A computed minibinder for a MarR family transcriptional regulator from Myceligenerans

The target, a MarR family winged helix-turn-helix transcriptional regulator from Myceligenerans: MKHTEPAECAATTVGTDELIDALTQLGRRQRVAAERMARELGWPRAGLSVLRMLGCSGPASLSDIAAALEVDVSVASRQVGALVDAGYVVRTIDPEDRRIRTIAITDSGRALVVRSREQFGQIAARAFATWSDDDIAAAVTQLRRLSEAIGAPEDLSPHQNVSRN
The starting minibinder, 79 residues long: MLSEEALSRIIAIFEFNGGFSIQYMILYALYYRLRRSDDPERSERLISAIAELAQEMYADWYGDGDDFAEEIRRLLREA

A model of the two together, with the target as the first chain:
Amino acid sequence: MKHTEPAECAATTVGTDELIDALTQLGRRQRVAAERMARELGWPRAGLSVLRMLGCSGPASLSDIAAALEVDVSVASRQVGALVDAGYVVRTIDPEDRRIRTIAITDSGRALVVRSREQFGQIAARAFATWSDDDIAAAVTQLRRLSEAIGAPEDLSPHQNVSRN
Amino acid sequence: MLSEEALSRIIAIFEFNGGFSIQYMILYALYYRLRRSDDPERSERLISAIAELAQEMYADWYGDGDDFAEEIRRLLREA
């Protein structure tokens, strides 16, 4: 006599739930790994994105930094302050308009960008050391399929129902 | 060998959240292998994989995805 239909029905939805769980676990592992690496490698806990942007694009205003990184100006200001304190950037004045304050990367900041890129590359090489080129290409393909399955970016807007003060 | 300027431009395209991500790790793994490759056919496969990763993850940032992947291929070959 068959009796456990509800439990079997719940089990039959496992495929999508397993995928969502795997993506959630990947996100958690990435955050934990990032925190560990910042501590162990001496990377700035905040503002590495700011530093990389300034290294690539040159001096920028605080509002330009906030816009480029898609963060609030107060967040950008705090990250810039930490980078100034560490000697990786300086606040300066636009030579063509003394009312405009810009943020510029220092030689120490440029050296950190280069070093962090090399360190991250070595970490990535170790993480995938047992993976063939074909294994890595297959992972790229699956990430592509996942992205396409989610659909248009406007359906996934990060600001839908996430306003907080 | 890829110049620091070309690499910085490619990294800026991939720097989505400014932190540690699997896509960033895959990008660096592919790039690191590309830097060490002396086989032109392997190099072309690695360039294609990097371009496909960029197309997959960041195409909507730069509009038409086909244009984005071609830009990445151009940067990697010009280096």
């Amino acid at each position: 006599m068959k009796h456990t239909e509800p439990a079997e029905c719940a089990a039959t939805t496992v495929g999508t739930d397993e995928l969502i769980d795997a993506l959630t676990q990947l996100g958690r592992r990435q955050r934990v790994a990032a925190e560990r690496m910042a501590r162990e490698l001496g990377w700035p806990r905040a503002g590495l994105s700011v530093l990389r942007m300034l290294g690539c694009s040159g001096p920028a205003s605080l509002s330009d930094i906030a816009a480029a990184l898609e963060v609030d100006v107060s967040v950008a200001s705090r990250q810039v302050g930490a980078l100034v304190d560490a000697g990786y950037v300086v606040r300066t004045i636009d030579p063509e308009d003394r009312r405009i304050r810009t943020i510029a990367i220092t030689d120490s900041g440029r050296a950190l960008v280069v070093r962090s890129r090399e360190q991250f590359g070595q970490i990535a090489a170790r993480a995938f050391a047992t993976w063939s080129d074909d294994d890595i290409a297959a992972a790229v393909t699956q990430l592509r399929r996942l992205s396409e399955a989610i659909g248009a970016p406007e359906d996934l807007s990060p600001h839908q129902n996430v306003s907080r003060n | 060998m890829l110049s620091e300027e070309a690499l910085s431009r490619i990294i800026a395209i991939f720097e989505f959240n400014g932190g540690f991500s699997i896509q960033y790790m895959i990008l660096y793994a592919l790039y690191y292998r590309l830097r060490r490759s002396d086989d032109p056919e392997r190099s072309e496969r690695l360039i294609s994989a990097i371009a496909e990763l960029a197309q997959e993850m960041y195409a909507d940032w730069y509009g038409d995805g086909d244009d984005f992947a071609e830009e990445i291929r151009r940067l990697l070959r010009e280096a």

MarR family proteins are typically dimeric regulators that bind DNA. The site studied here is built mostly from the target's helices, with a short loop around Trp131 and Ser132. Its middle is greasy, with Phe120, Phe128, Ala124, Ala125 and Met37 side by side. Charge surrounds that patch: Arg52 and Arg117 toward one side, Asp133 near the loop, and Arg144 further along, close to Val140 and Leu143.

The starting binder met this surface with three helices. From helix 1, Leu7 and Ile11 lay against the target's Arg117, Ser8 hydrogen-bonded to it, and Glu15 paired with Arg52. From helix 2, Met25, Ile26, Tyr28 and Ala29 covered the greasy middle, while Arg33 reached Asp133. From helix 3, Arg42 also paired with Asp133, and Glu56 paired with Arg144. Structures and verdicts alike are computed: every statement about binding is a prediction drawn from a modeled interface, not a laboratory measurement.

The first variant combined four replacements in the binder: Leu7Ile, Glu15Trp, Tyr28Asp and Glu56Arg. Together, within the binding region, they were predicted to disfavor binding to the target, and the starting design remained the parent. In the parent, Glu15 paired with Arg52, Tyr28 lay on Arg117, Phe120 and Gly121, and Glu56 paired with Arg144. The model gave no trustworthy placement for the new side chains. One plausible reason is charge: tryptophan cannot pair with Arg52, and an arginine at 56 would face Arg144 with like charge. The four changes cannot be separated.

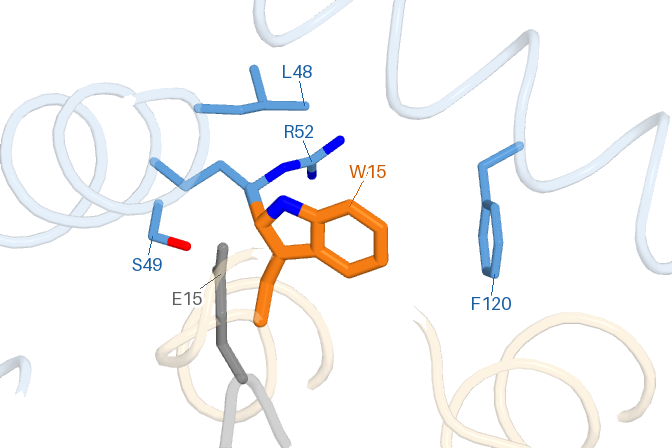
Close-up of Glu15Trp, with the old side chain in gray, the new one in orange and the target's Leu48, Ser49, Arg52 and Phe120 in blue. The close-ups each come from a single predicted structure, whose polar contacts are dashed; a bond that most other predictions lack is treated as absent in the text.

The next variant carried one replacement, Arg33Ile, on helix 2. With it, binding was expected to decrease relative to the parent, which stayed in place. Arg33 had done several jobs at once: its side chain hydrogen-bonded to the backbone of the target's Phe128 and Trp131, formed a salt bridge with Asp133 and lay against Ile136. Isoleucine could still offer a greasy surface to Ile136, but it has no charge or polar group for the rest. That loss probably explains the result, although the variant's own pose was too uncertain to read.

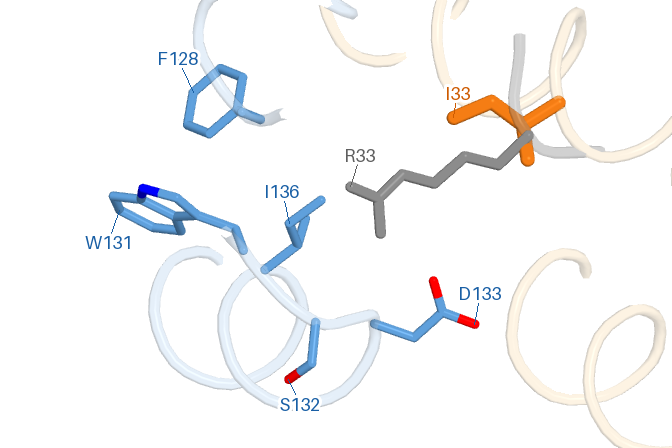
Close-up of Arg33Ile, with the variant laid onto the earlier design's pose, near the target's Phe128, Trp131, Ser132, Asp133 and Ile136.

Three replacements came next: Ser8Arg, Glu15Asp and Met25Phe. Once they were made together, the modeled interaction with the target was undermined, so the parent did not change. Ser8 had hydrogen-bonded to the target's Arg117, Glu15 had paired with Arg52, and Met25 had filled space against Phe120, Ala124 and Phe128. An arginine at position 8 would bring positive charge toward Arg117, a likely source of trouble. No reliable new contacts emerged to test that idea, and the set as a whole does not show which change did the harm.

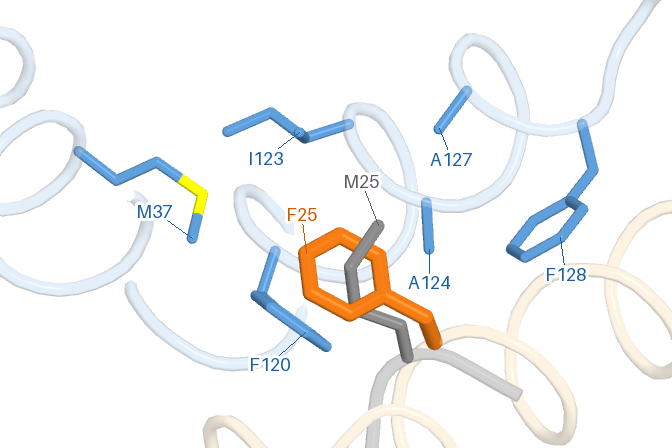
Close-up of Met25Phe near the target's Met37, Phe120, Ile123, Ala124, Ala127 and Phe128.

Glu15Leu was then made alone on the parent. Its predicted affinity for the target was lower, and it was not carried forward. Position 15 sits on helix 1, where the parent's glutamate both touched Arg52 and formed a salt bridge with it. Leucine is similar in size but uncharged, so the likeliest cost is the lost pairing with a positive residue. The model did not settle on a dependable position for the leucine.

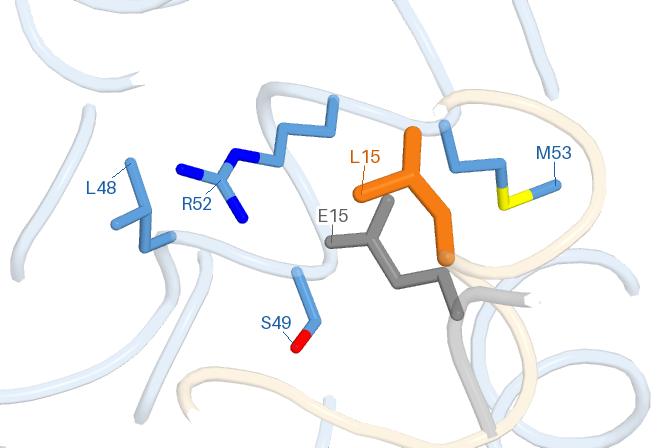
Close-up of Glu15Leu near the target's Leu48, Ser49, Arg52 and Met53.

The following variant held Glu15Asp by itself. In this model, the replacement appeared to leave the binder better at binding the target, and the variant became the parent. Aspartate kept both the contact and the salt bridge with the target's Arg52. It has the same negative charge on a shorter side chain, which may suit the space beside Arg52 slightly better, but the contacts are alike before and after and do not themselves account for the gain.

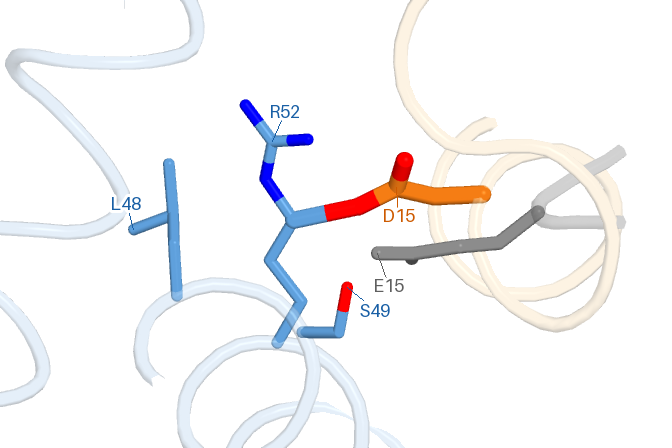
Close-up of Glu15Asp near the target's Leu48, Ser49 and Arg52.

Arg42Gln, on helix 3, was tried on this new parent. The replacement was predicted to disfavor binding strongly, a much larger drop than a marginal one, and the parent was kept. Arg42 had one listed role, a salt bridge with the target's Asp133. Glutamine is polar but neutral, so it cannot replace that charge pairing, which is the probable reason for the loss. The variant's pose was too poorly defined to show what the glutamine did instead.

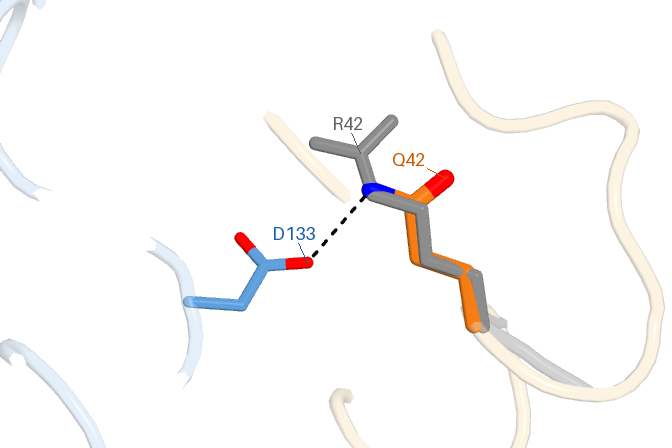
Close-up of Arg42Gln near the target's Asp133.

Another variant joined Phe16Ile, Met25Ser, Leu30Trp and Ala49Gln. With all four in place, binding was expected to decrease relative to the parent, which again stayed. Met25 had lain against Phe120, Ala124 and Phe128, and Leu30 against Ile136; Ala49 had only grazed Val140, and Phe16 had no lasting contact. Serine is small and polar, a poor match for the greasy pocket around Met25, so that change may have contributed. The new arrangement could not be read with confidence, and the blame cannot be assigned.

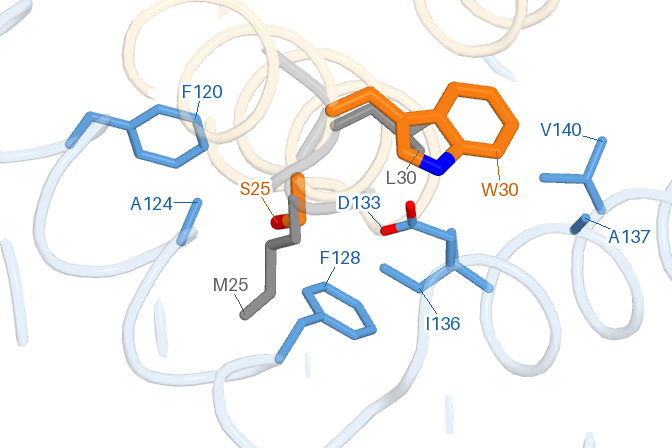
Close-up of Met25Ser and Leu30Trp near the target's Phe120, Ala124, Phe128, Asp133, Ile136, Ala137 and Val140.

Glu56Ile came alone, on helix 3. Once it was made, the modeled interaction with the target was strengthened, and the variant became the parent. In the previous parent, Glu56 touched Arg144 but also sat near Glu148, a residue of like charge. Isoleucine lay on Leu143 and Arg144 instead. Removing the repulsion while adding greasy contact is a reasonable explanation. The gain came even though, elsewhere in the model, Asp15 lost its salt bridge with Arg52 and Met25 its contact with Phe128.

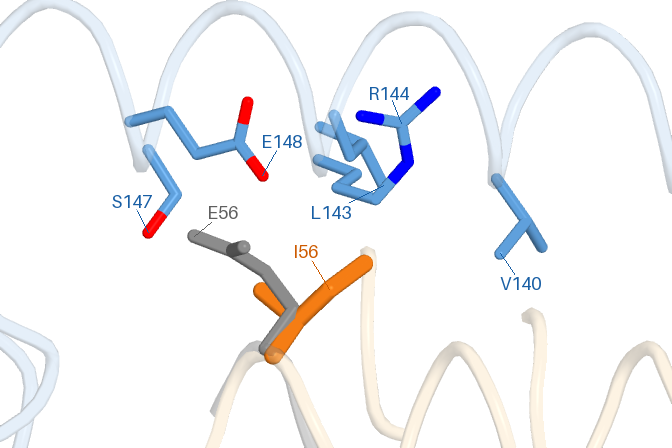
Close-up of Glu56Ile near the target's Val140, Leu143, Arg144, Ser147 and Glu148.

Asp60Ser, further along helix 3, was tested next. Its predicted affinity was similar to the parent's, and it was not adopted. Neither the aspartate nor the serine held a lasting contact with the target, so swapping a charged side chain for a small neutral one had little to disturb.

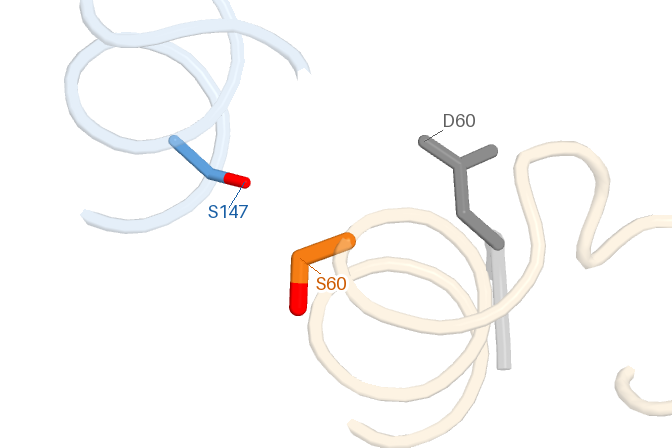
Close-up of Asp60Ser, with the old binder laid onto the new pose, near the target's Ser147.

Met25Phe returned, this time without companions. In this model it appeared to leave the binder no better or worse at binding the target, and the parent kept its methionine. Met25 lay on Phe120 and Ala124; phenylalanine kept both and added Met37. Both side chains are large and greasy, which fits their near equivalence here. The extra contact brought no predicted benefit.

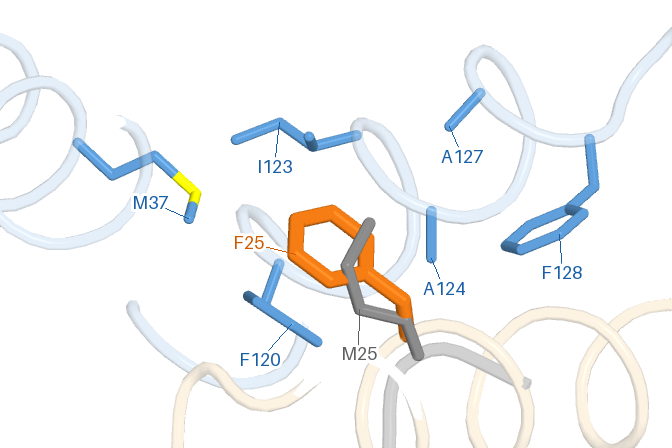
Close-up of Met25Phe near the target's Met37, Phe120, Ile123, Ala124, Ala127 and Phe128.

Four replacements were then combined: Ala12Glu, Gly19Ala, Tyr28Met and Asp60Glu. The group was predicted to favor binding to the target, and the variant became the parent. Glu12 kept the contact with Cys56 that Ala12 had made. Met28 stayed on Phe120 and Gly121 but gave up Arg117. Ala19 and Glu60 made only slight contacts, with Arg52 and Ser147 respectively. The whole pose shifted: Asp15 regained its salt bridge with Arg52, Phe16 met Arg52, and Met25 again reached Phe128. Those recovered contacts may underlie the gain, but no single replacement can claim it.

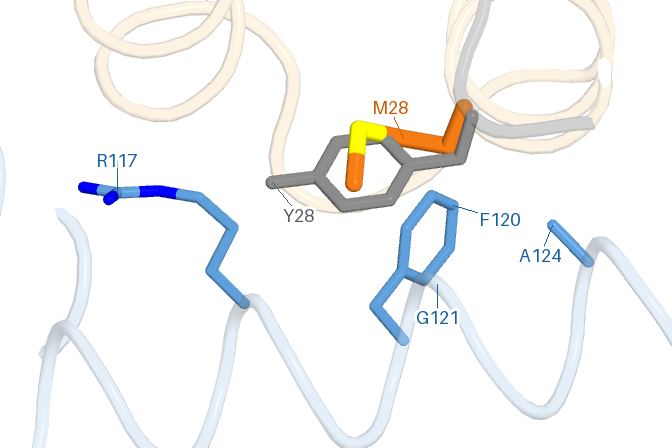
Close-up of Tyr28Met near the target's Arg117, Phe120, Gly121 and Ala124.

The next variant contained Phe16Ala, Tyr58Leu and Phe68His. With these, binding was expected to increase relative to the parent, and the variant took its place. Phe16 had lain on Arg52 and Met53; the smaller Ala16 rested on Arg52 and Cys56. Phe68, on helix 4, had touched Cys56, whereas His68 hydrogen-bonded to the target's Ser57. Ile13 of the binder also gained contact with Cys56. Position 58 had no lasting contact in either form. A polar partner for Ser57 may have helped, but the three changes were not tested apart.

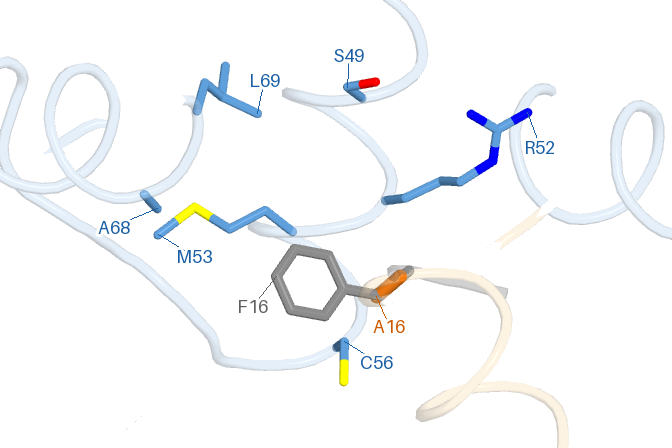
Close-up of Phe16Ala near the target's Ser49, Arg52, Met53, Cys56, Ala68 and Leu69.

Ile72Val, also on helix 4, followed. Once it was made, the predicted interaction was preserved as in the parent, which was retained. Neither side chain held a lasting contact with the target, and the two are similar in size and greasiness, so a flat result is unsurprising.

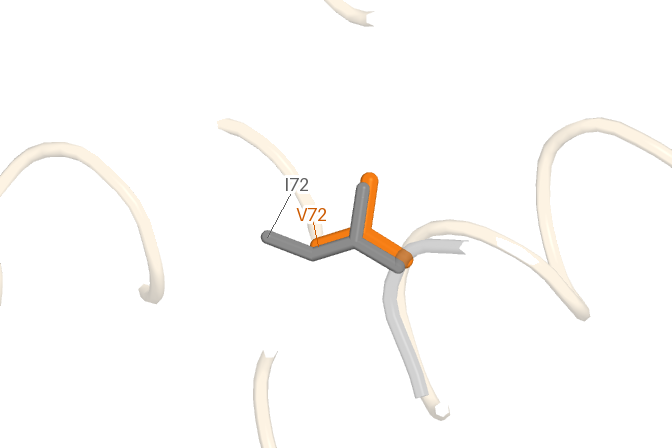
Close-up of Ile72Val, with no target residue close enough to be drawn.

Ile11Val, on helix 1, gave a predicted affinity similar to the parent's and was not carried forward. Isoleucine and valine both lay against the target's Arg117, and valine is only slightly smaller. The binder's Tyr32 lost its contact with Gln122, with no visible effect on the prediction.

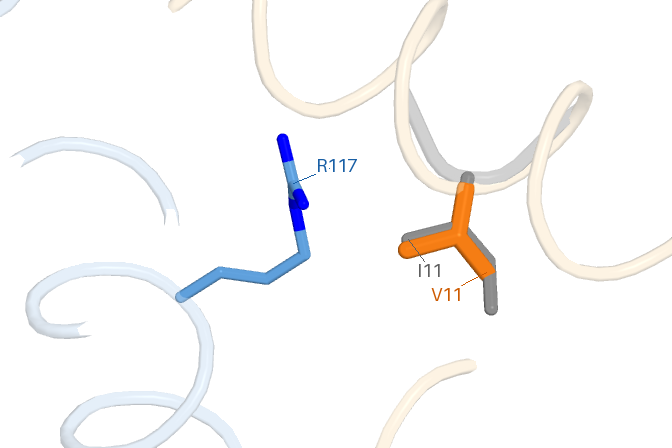
Close-up of Ile11Val near the target's Arg117.

Glu4Asp, near the start of helix 1, appeared in this model to leave the binder no better or worse at binding the target, and the parent stood. Position 4 had no lasting contact before or after, and the negative charge was unchanged. Tyr32 lost its hydrogen bond to the backbone of the target's Glu118, a loss that the prediction did not penalize.

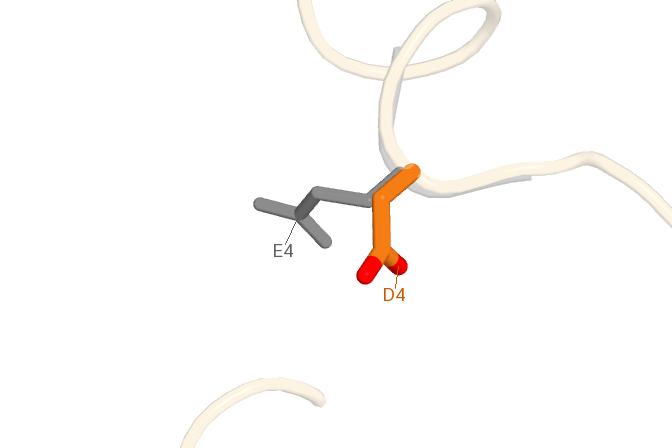
Close-up of Glu4Asp, with no target residue close enough to be drawn.

Leu46Ala, on helix 3, was predicted to have a neutral influence on binding, so the parent remained. Leu46 had only brushed Asp133, and alanine did not touch the target steadily. Elsewhere the changes were mixed: the binder's Ile26 gained Ile136 and its Arg45 paired with Asp134, while Met25 lost Phe128 and Tyr32 lost Glu118 and Gln122. These may roughly cancel.

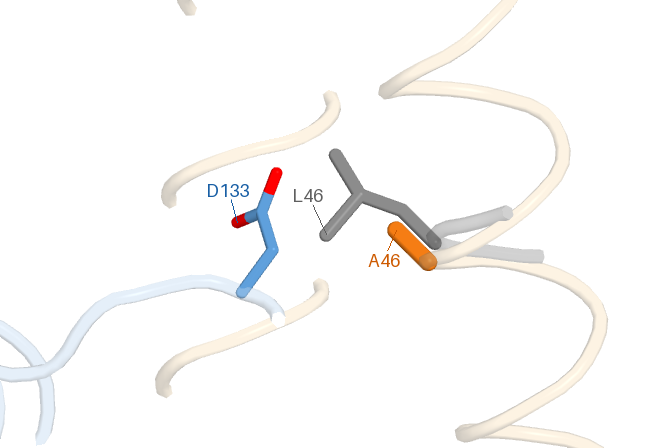
Close-up of Leu46Ala near the target's Asp133.

Asn17Ser, on helix 1, was expected to leave binding level with the parent, and it was not adopted. Both side chains are polar, and neither made a lasting contact with the target, so there was little for the replacement to change.

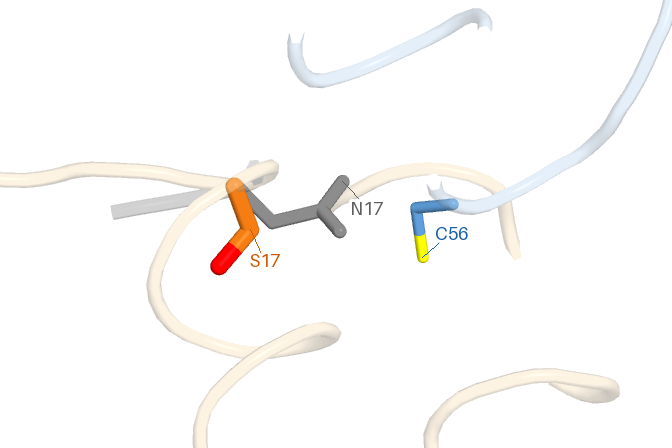
Close-up of Asn17Ser near the target's Cys56.

The best design overall was therefore the variant with Phe16Ala, Tyr58Leu and Phe68His, which also carried Glu15Asp, Glu56Ile, Ala12Glu, Gly19Ala, Tyr28Met and Asp60Glu. It was predicted to bind far better than the starting design, with a confidently modeled interface: MLSEEALSRIIEIFDANGAFSIQYMILMALYYRLRRSDDPERSERLISAIAELAQIMLAEWYGDGDDHAEEIRRLLREA

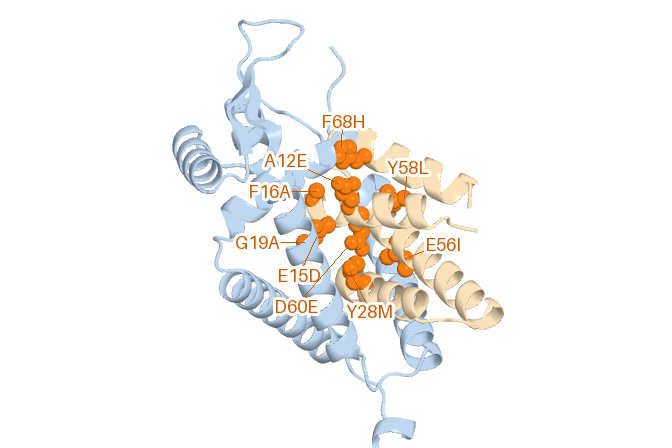
The whole final complex, with the target in pale blue, the binder in pale orange and the side chains that differ from the start as orange spheres.

What this target wants from a binder, as far as the predictions go, is a greasy center with well-placed charges around it. At position 15 they favor a negative side chain facing Arg52; aspartate did better than glutamate, and leucine alone did worse. At positions 33 and 42 they favor arginine, since both pair with Asp133 and the neutral replacements tried there, isoleucine and glutamine, were costly.

Against Phe120 and Ala124, position 25 calls for a large greasy side chain, and methionine and phenylalanine were about equal when compared directly. Position 11 accepts isoleucine or valine beside Arg117. At position 56, isoleucine on Leu143 and Arg144 was favored over glutamate, whose neighbor Glu148 carries like charge.

Other lessons are softer because the edits came in groups. Methionine at 28, alanine at 16 and histidine at 68 belonged to improved combinations; aspartate at 28, arginine at 8 or 56 and serine at 25 belonged to weakened ones. Positions 4, 17, 46 and 72 tolerated the modest changes tried, as did 60 when changed to serine, so they offer little leverage. The predictions advise against giving up the charge partners of Arg52 and Asp133, and they give reason for caution about placing positive charge near Arg117 or Arg144.